# Varying a nanobody against Turicibacter ferredoxin

The target, ferredoxin from Turicibacter: MSTRYQECVDECLACMKACNFCFNACLIDDHMEPFAHCIHLTKDCADICSFVAKALSSQTNFKNQLCQVCAEICRVCSVECMKHAHTYQHCLRCAQACESCAIACDKVLEVY

The starting nanobody, numbered sequentially along its chain: EVQLVESGGGLVQAGGSLRLSCVASGIDFSLNNVAWYRQPPGNERDWVATIFSTRIYYADSVKGRFTVSRDNAKNTLYLQMNSLEPEDTATYYCWDLRRNIWGQGTLVTVSS

All structures and binding effects described here were computed, not measured.

## 1. Variant T50R, F52I

T50R and F52I together left the binder predicted to be far less potent than the starting design. In the binder's CDR2, Thr50 had rested against the target's Met82, and Phe52 against its Arg75, Ser78, Val79 and Glu99. The variant could not be placed reliably on the target. Putting a long, charged side chain beside methionine and removing a broad aromatic ring were both plausible causes.

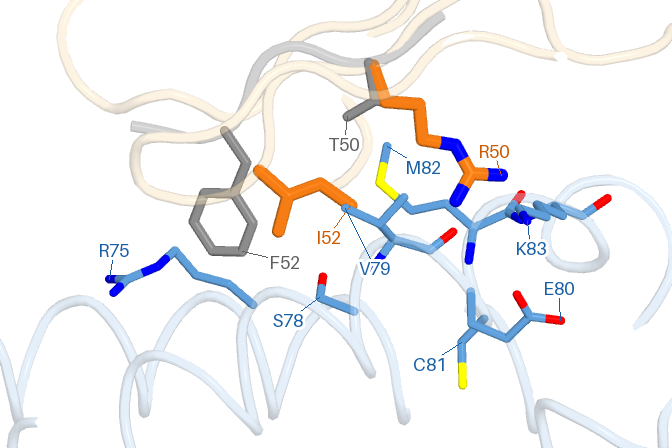
F52I and T50R near the target's Arg75, Val79 and Met82, with old side chains gray, new ones orange and target residues blue. The close-ups each come from a single predicted structure, whose polar contacts are dashed; the text goes by what most predictions agree on, which may be fewer bonds.

## 2. Variant F29L, T54K

The pair F29L and T54K outperformed the starting design in predicted binding and was carried forward. Neither position, in CDR1 and CDR2 respectively, touched the target consistently before or after. Elsewhere, the binder's Arg98 gained a backbone hydrogen bond to the target's Gln96 and a salt bridge to Glu99, while framework Tyr37 stopped packing against the target's His86. Any benefit seemed indirect.

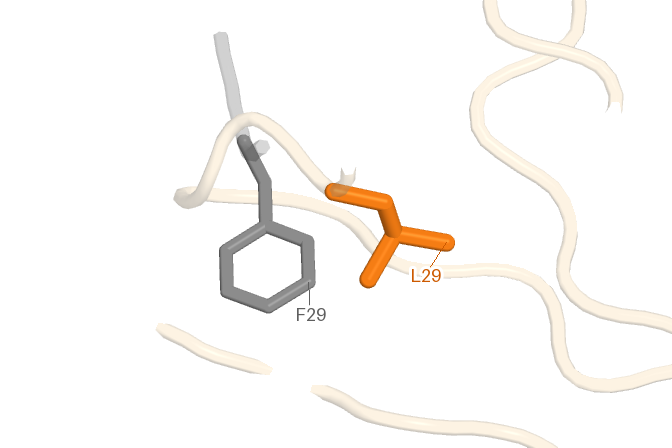
F29L, with no target residue near enough to draw.

## 3. Variant N33R, F52Y, R55K, Y57P

Adding N33R, F52Y, R55K and Y57P was expected to make binding far weaker than in the best design so far. All replaced contact residues: the binder's Asn33 and Phe52 had met the target's Glu99, Arg55 had paired with Glu72, and Tyr57 had covered Val79. No dependable complex emerged, so the cause remained open, though proline both removes tyrosine's ring and constrains the backbone.

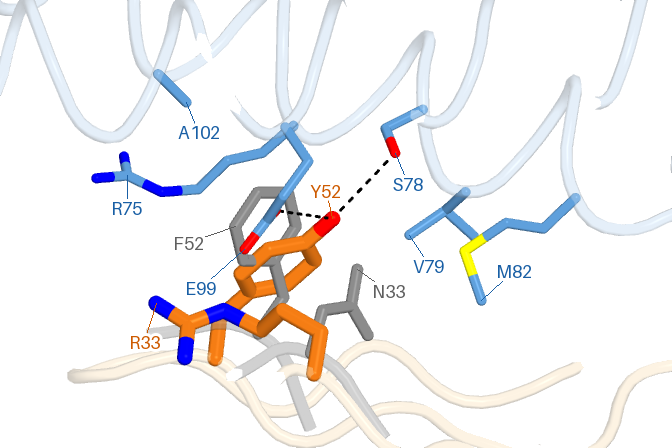
F52Y and N33R beside the target's Arg75, Met82 and Glu99.

## 4. Variant L31T, R55A, L97I

The L31T, R55A and L97I variant was predicted to keep about the same affinity, and was not adopted. Binder position 31 stayed off the interface. Ala55 gave up the salt bridge to the target's Glu72 but also removed a positive charge beside its Arg75. In CDR3, Ile97 kept leucine's contacts with the target's Met82 and Gln96 but lost Ala95 and Glu99. New CDR2 packing on the target's Arg75 and Val79 may have offset the losses.

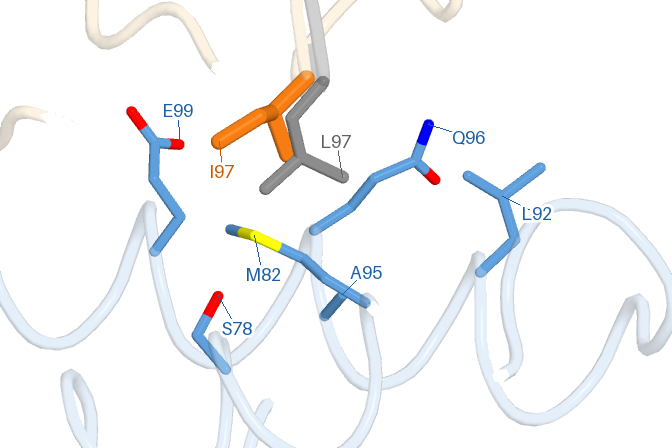
L97I among the target's Met82, Ala95, Gln96 and Glu99.

## 5. Variant N33S, S53P, R55A, I56A

With N33S, S53P, R55A and I56A, the binder was predicted to bind more readily, and this became the best design so far. Its smaller Ser33 added a hydrogen bond to the target's Glu99, and Pro53 packed against Ile103, where serine had only grazed Arg75 and Asp106. Ala55 lost the Glu72 salt bridge but lay against the target's Arg75 without repelling it; position 56 made no lasting contact.

The binder's Phe52 also picked up the target's Val79 and Met82, and Lys54 reached Asp106. CDR2 appeared to sit more snugly, though no single mutation could be credited.

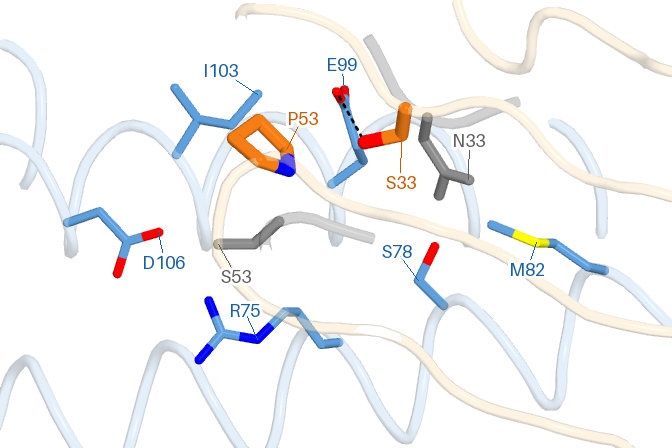
N33S and S53P near the target's Glu99, Ile103 and Asp106.

## 6. Variant N32T, Y57K, R98N

N32T, Y57K and R98N made the binder less potent in the predictions than the best design so far. The binder's Tyr57 had hydrogen-bonded to the target's Glu72 and spanned Arg75, Val76 and Val79; lysine formed a salt bridge with Glu72 but packed only on Val79. Asn98 lost arginine's bonds to the target's Gln96 and Glu99, and Thr32 merely brushed Glu99. The new charge pair apparently could not repay those losses.

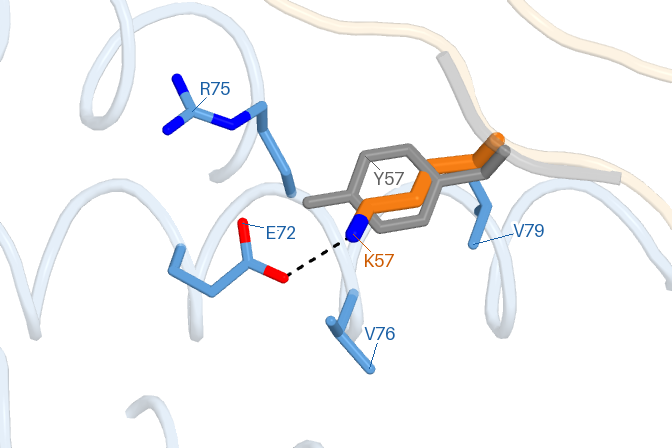
Y57K beside the target's Glu72, Arg75, Val76 and Val79.

## 7. Variant A55G, Y57W, L97F, N100L

The set A55G, Y57W, L97F and N100L fell far short of the best design so far in modelled binding. The binder's Gly55 lost touch with the target's Arg75, and Trp57 kept tyrosine's packing but not its hydrogen bond to Glu72. Phe97 and Leu100 retained their predecessors' partners. However, the binder's Phe52 and Trp95 both came off the target's Met82, suggesting that added bulk disturbed the fit there.

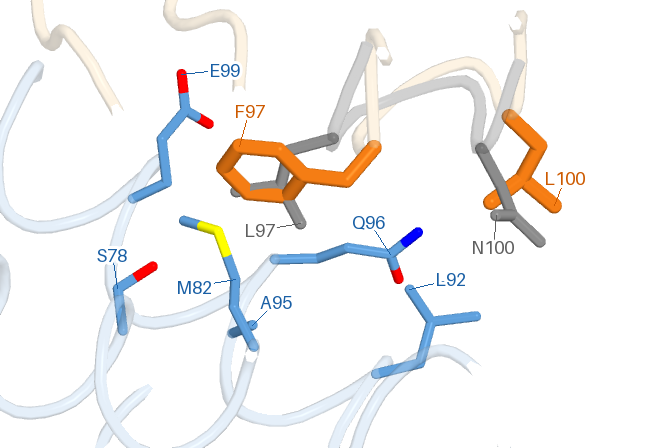
L97F and N100L near the target's Met82, Leu92 and Gln96.

## 8. Variant F52V, P53S, L97T, R98Y

Introducing F52V, P53S, L97T and R98Y was predicted to weaken binding greatly. The binder's Val52 no longer reached the target's Ser78, Val79 or Met82, and Thr97 lost leucine's packing on Ala95, Gln96 and Glu99. Tyr98 gave up the salt bridge to the target's Glu99, while Ser53 traded Ile103 for Arg75 and a hydrogen bond to Asp106. Shortening the hydrophobic side chains probably left the target's helices poorly covered.

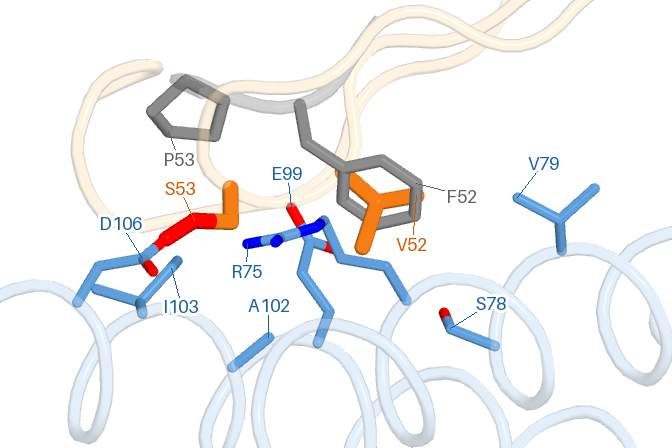
F52V and P53S beside the target's Arg75, Val79, Ile103 and Asp106.

## 9. Variant L31E, F52S

The L31E and F52S variant lost much of its computed affinity relative to the best design so far. Binder position 31 only skimmed the target's Ile103 either way. Ser52, however, kept just a faint touch on Arg75 from phenylalanine's broad footprint, and the binder's Pro53, Ala55 and Tyr57 lost packing too. The missing ring was the likelier cause, although the added negative charge was not tested alone.

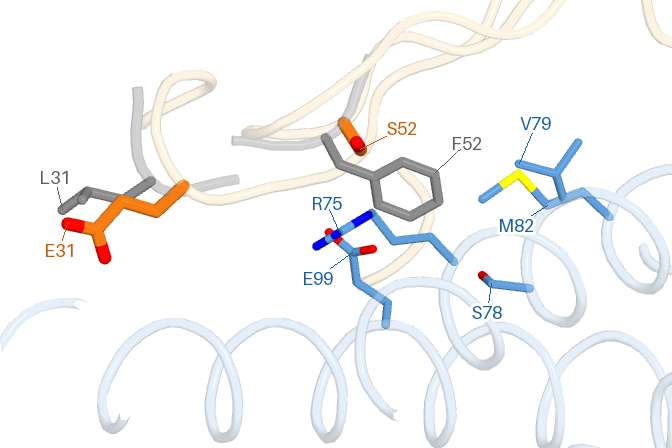
F52S and L31E, with the target's Arg75, Ser78, Val79, Met82 and Glu99.

## 10. Variant Y57W, L97Y

Carrying Y57W and L97Y, the binder was predicted to bind far less readily. The modelling settled on no convincing arrangement, so the new contacts were unknown. The binder's Leu97 had nestled among the target's Met82, Ala95, Gln96 and Glu99, where tyrosine may have been too large. Tryptophan at 57 also lacked the hydroxyl available to bond with the target's Glu72.

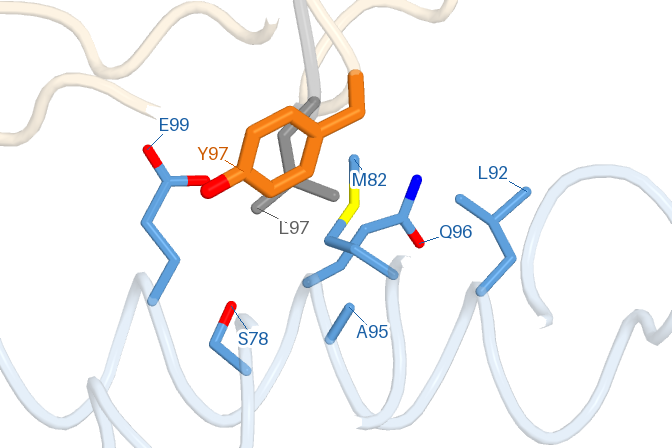
L97Y among the target's Met82, Ala95, Gln96 and Glu99.

## 11. Variant L31T, N32R, R99L

L31T, N32R and R99L raised the binder's predicted potency, and the variant became the best design so far. None of the new residues, at 31 and 32 in CDR1 and 99 in CDR3, held a contact with the target; Leu31 had only grazed its Ile103. The binder's framework residues Tyr37 and Trp102 did gain packing against the target's His86, but the contacts did not reveal how the mutations brought that about.

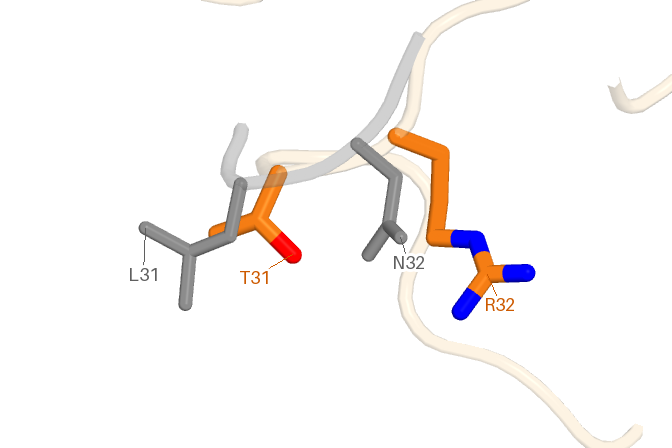
L31T and N32R, with no target residue close enough to show.

## 12. Variant F52Y, A55Y, L97R, R98N

The combination F52Y, A55Y, L97R and R98N badly underperformed the best design so far in predicted binding. It yielded no trustworthy bound structure. The binder's Phe52 and Leu97 had both lain on the target's Met82, Ala55 on Arg75, and Arg98 had bonded through the backbone to Gln96. Forcing a charge into leucine's largely nonpolar seat was a plausible problem, as was crowding from the tyrosines.

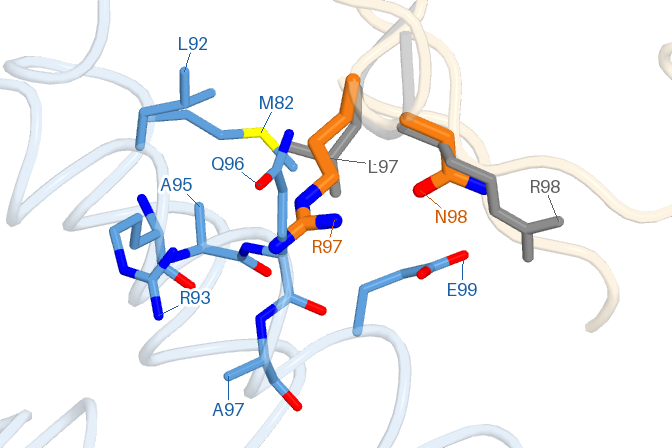
L97R and R98N near the target's Met82, Leu92, Gln96 and Glu99.

## 13. Variant S33R, Y57H

Adding S33R and Y57H was expected to make binding much weaker. The binder's Ser33 had hydrogen-bonded to the target's Glu99, while Tyr57, by now hydrogen-bonded to Arg75, also covered Val76 and Val79. The variant's position on the target was uncertain. Arginine might seem a natural partner for glutamate, but it may not have fitted here, and histidine offered less surface than tyrosine.

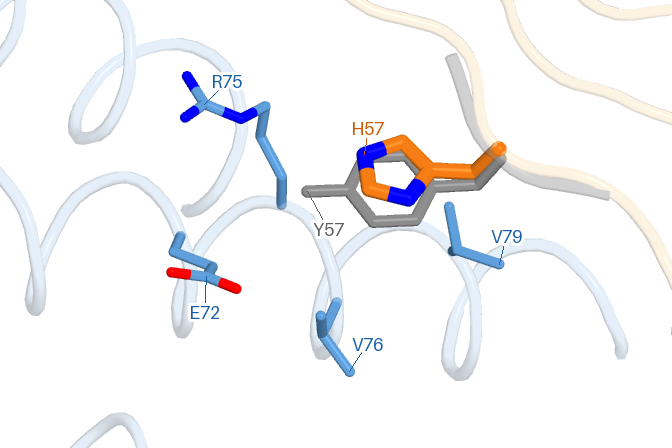
Y57H beside the target's Glu72, Arg75, Val76 and Val79.

## 14. Variant T50D, L97V, R98F

The T50D, L97V and R98F variant was predicted to lose a great deal of affinity. Again, no reliable complex was found. Aspartate put a charge where the binder's Thr50 had met the target's nonpolar Met82, and valine shortened the Leu97 side chain on that same methionine. Either could have hurt, as could replacing Arg98, the backbone partner of the target's Gln96.

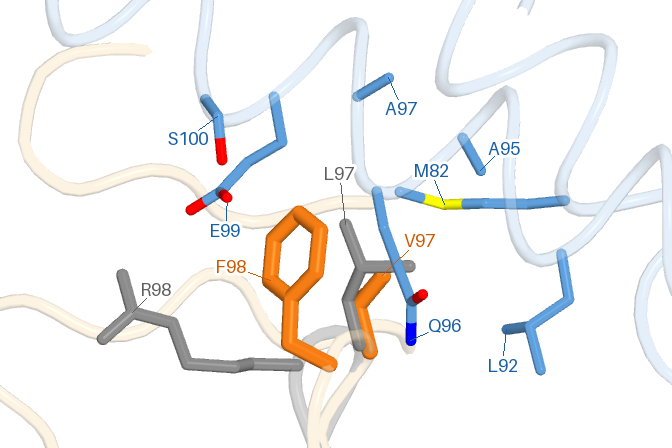
L97V and R98F near the target's Met82, Ala95, Gln96 and Glu99.

## 15. Variant S33G, T50V, Y57Q, N100Y

Given S33G, T50V, Y57Q and N100Y, the binder engaged the target far less readily in the predictions. Its Val50 and Tyr100 still met the target's Met82 and Leu92, respectively. But Gly33 held Glu99 only through a backbone hydrogen bond, and Gln57 kept Val79 while losing Arg75 and Val76. The thinner coverage at binder positions 33 and 57 offered the simplest explanation.

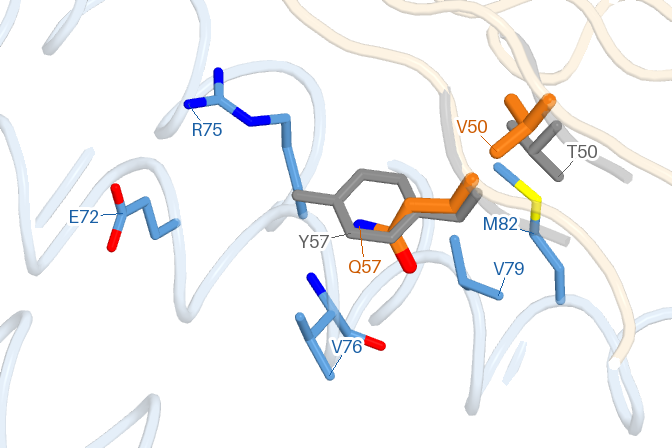
Y57Q and T50V beside the target's Arg75, Val76, Val79 and Met82.

## 16. Variant T31D, S33N, V34M

T31D, S33N and V34M, all in CDR1, sharply reduced predicted potency. The binder's Asn33 kept serine's hydrogen bond and packing with the target's Glu99, Asp31 brushed Ile103, and position 34 stayed out of contact. Yet the binder's Phe52 slipped off the target's Ser78 and Met82, and Tyr37 lost its packing on His86. The larger Asn33 may have shifted the fit, or Asp31 may have been unwelcome near acidic target residues.

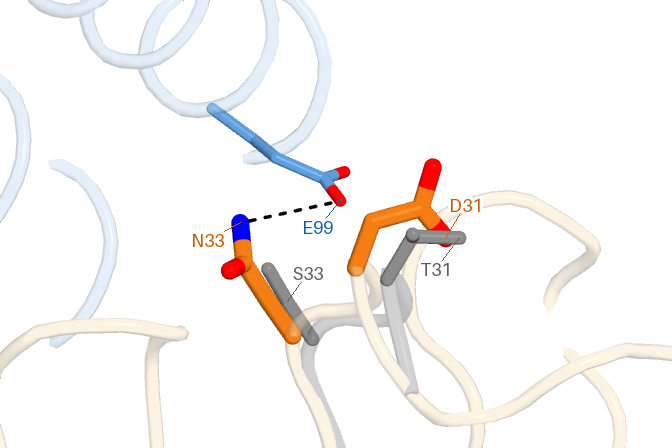
S33N and T31D, with the target's Glu99.

## 17. Variant D28I, V34M, A56I

The set D28I, V34M and A56I roughly matched the best design so far in predicted binding and was not kept. None of these binder positions contacted the target steadily before or after. Some contacts with the target's Arg75 and His86 disappeared at no evident cost. Tolerance of Met34 here suggested that the previous variant's trouble lay more with Asp31 or Asn33.

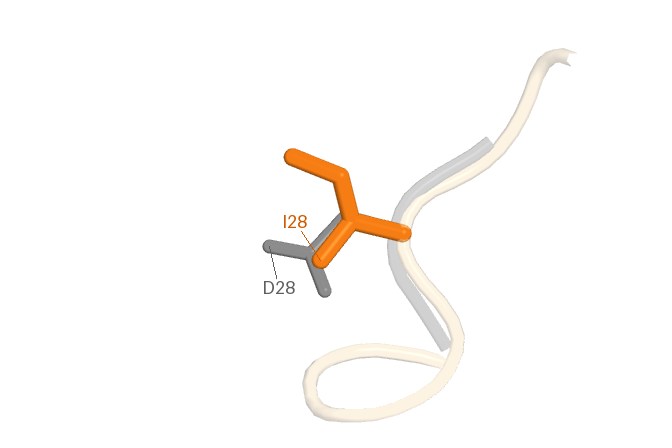
D28I, with no target residue near enough to draw.

## What this target wants from a binder

The best design overall was variant 11, predicted to bind far better than the start, with a confidently modelled interface. It carried F29L, L31T, N32R, N33S, S53P, T54K, R55A, I56A and R99L.

Its sequence: EVQLVESGGGLVQAGGSLRLSCVASGIDLSTRSVAWYRQPPGNERDWVATIFPKAAYYADSVKGRFTVSRDNAKNTLYLQMNSLEPEDTATYYCWDLRLNIWGQGTLVTVSS

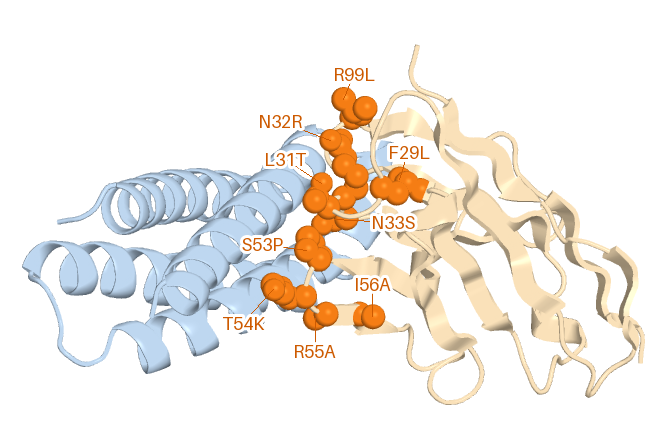
The final complex, with the target pale blue, the binder pale orange and side chains that differ from the start as orange spheres.

The predictions favored close, largely nonpolar coverage of the target's helices around Val79 and Met82. On the binder, that meant phenylalanine at 52, leucine at 97 (isoleucine was tolerated), a small uncharged threonine at 50, and tyrosine at 57 to span the target's Arg75, Val76 and Val79. The binder's Tyr37, Trp47, Trp95 and Trp102, never mutated, extended the coverage over the target's Lys83, His86 and Leu92, the last also met by Asn100.

Around that core, the predictions favored a compact serine at binder position 33 to bond with the target's Glu99, alanine at 55 beside Arg75, and arginine at 98 by Gln96. The binder's Lys54 ended up against the target's Asp106, with a salt bridge to Glu110.

Mutations always came in groups, so individual preferences remained inferences. Still, the predictions argued against replacing the binder's Phe52 or Tyr57, putting charges at 50 or 97, making 97 shorter or aromatic, or enlarging 33. The predicted gains came from keeping the core intact and adjusting the loop residues around it.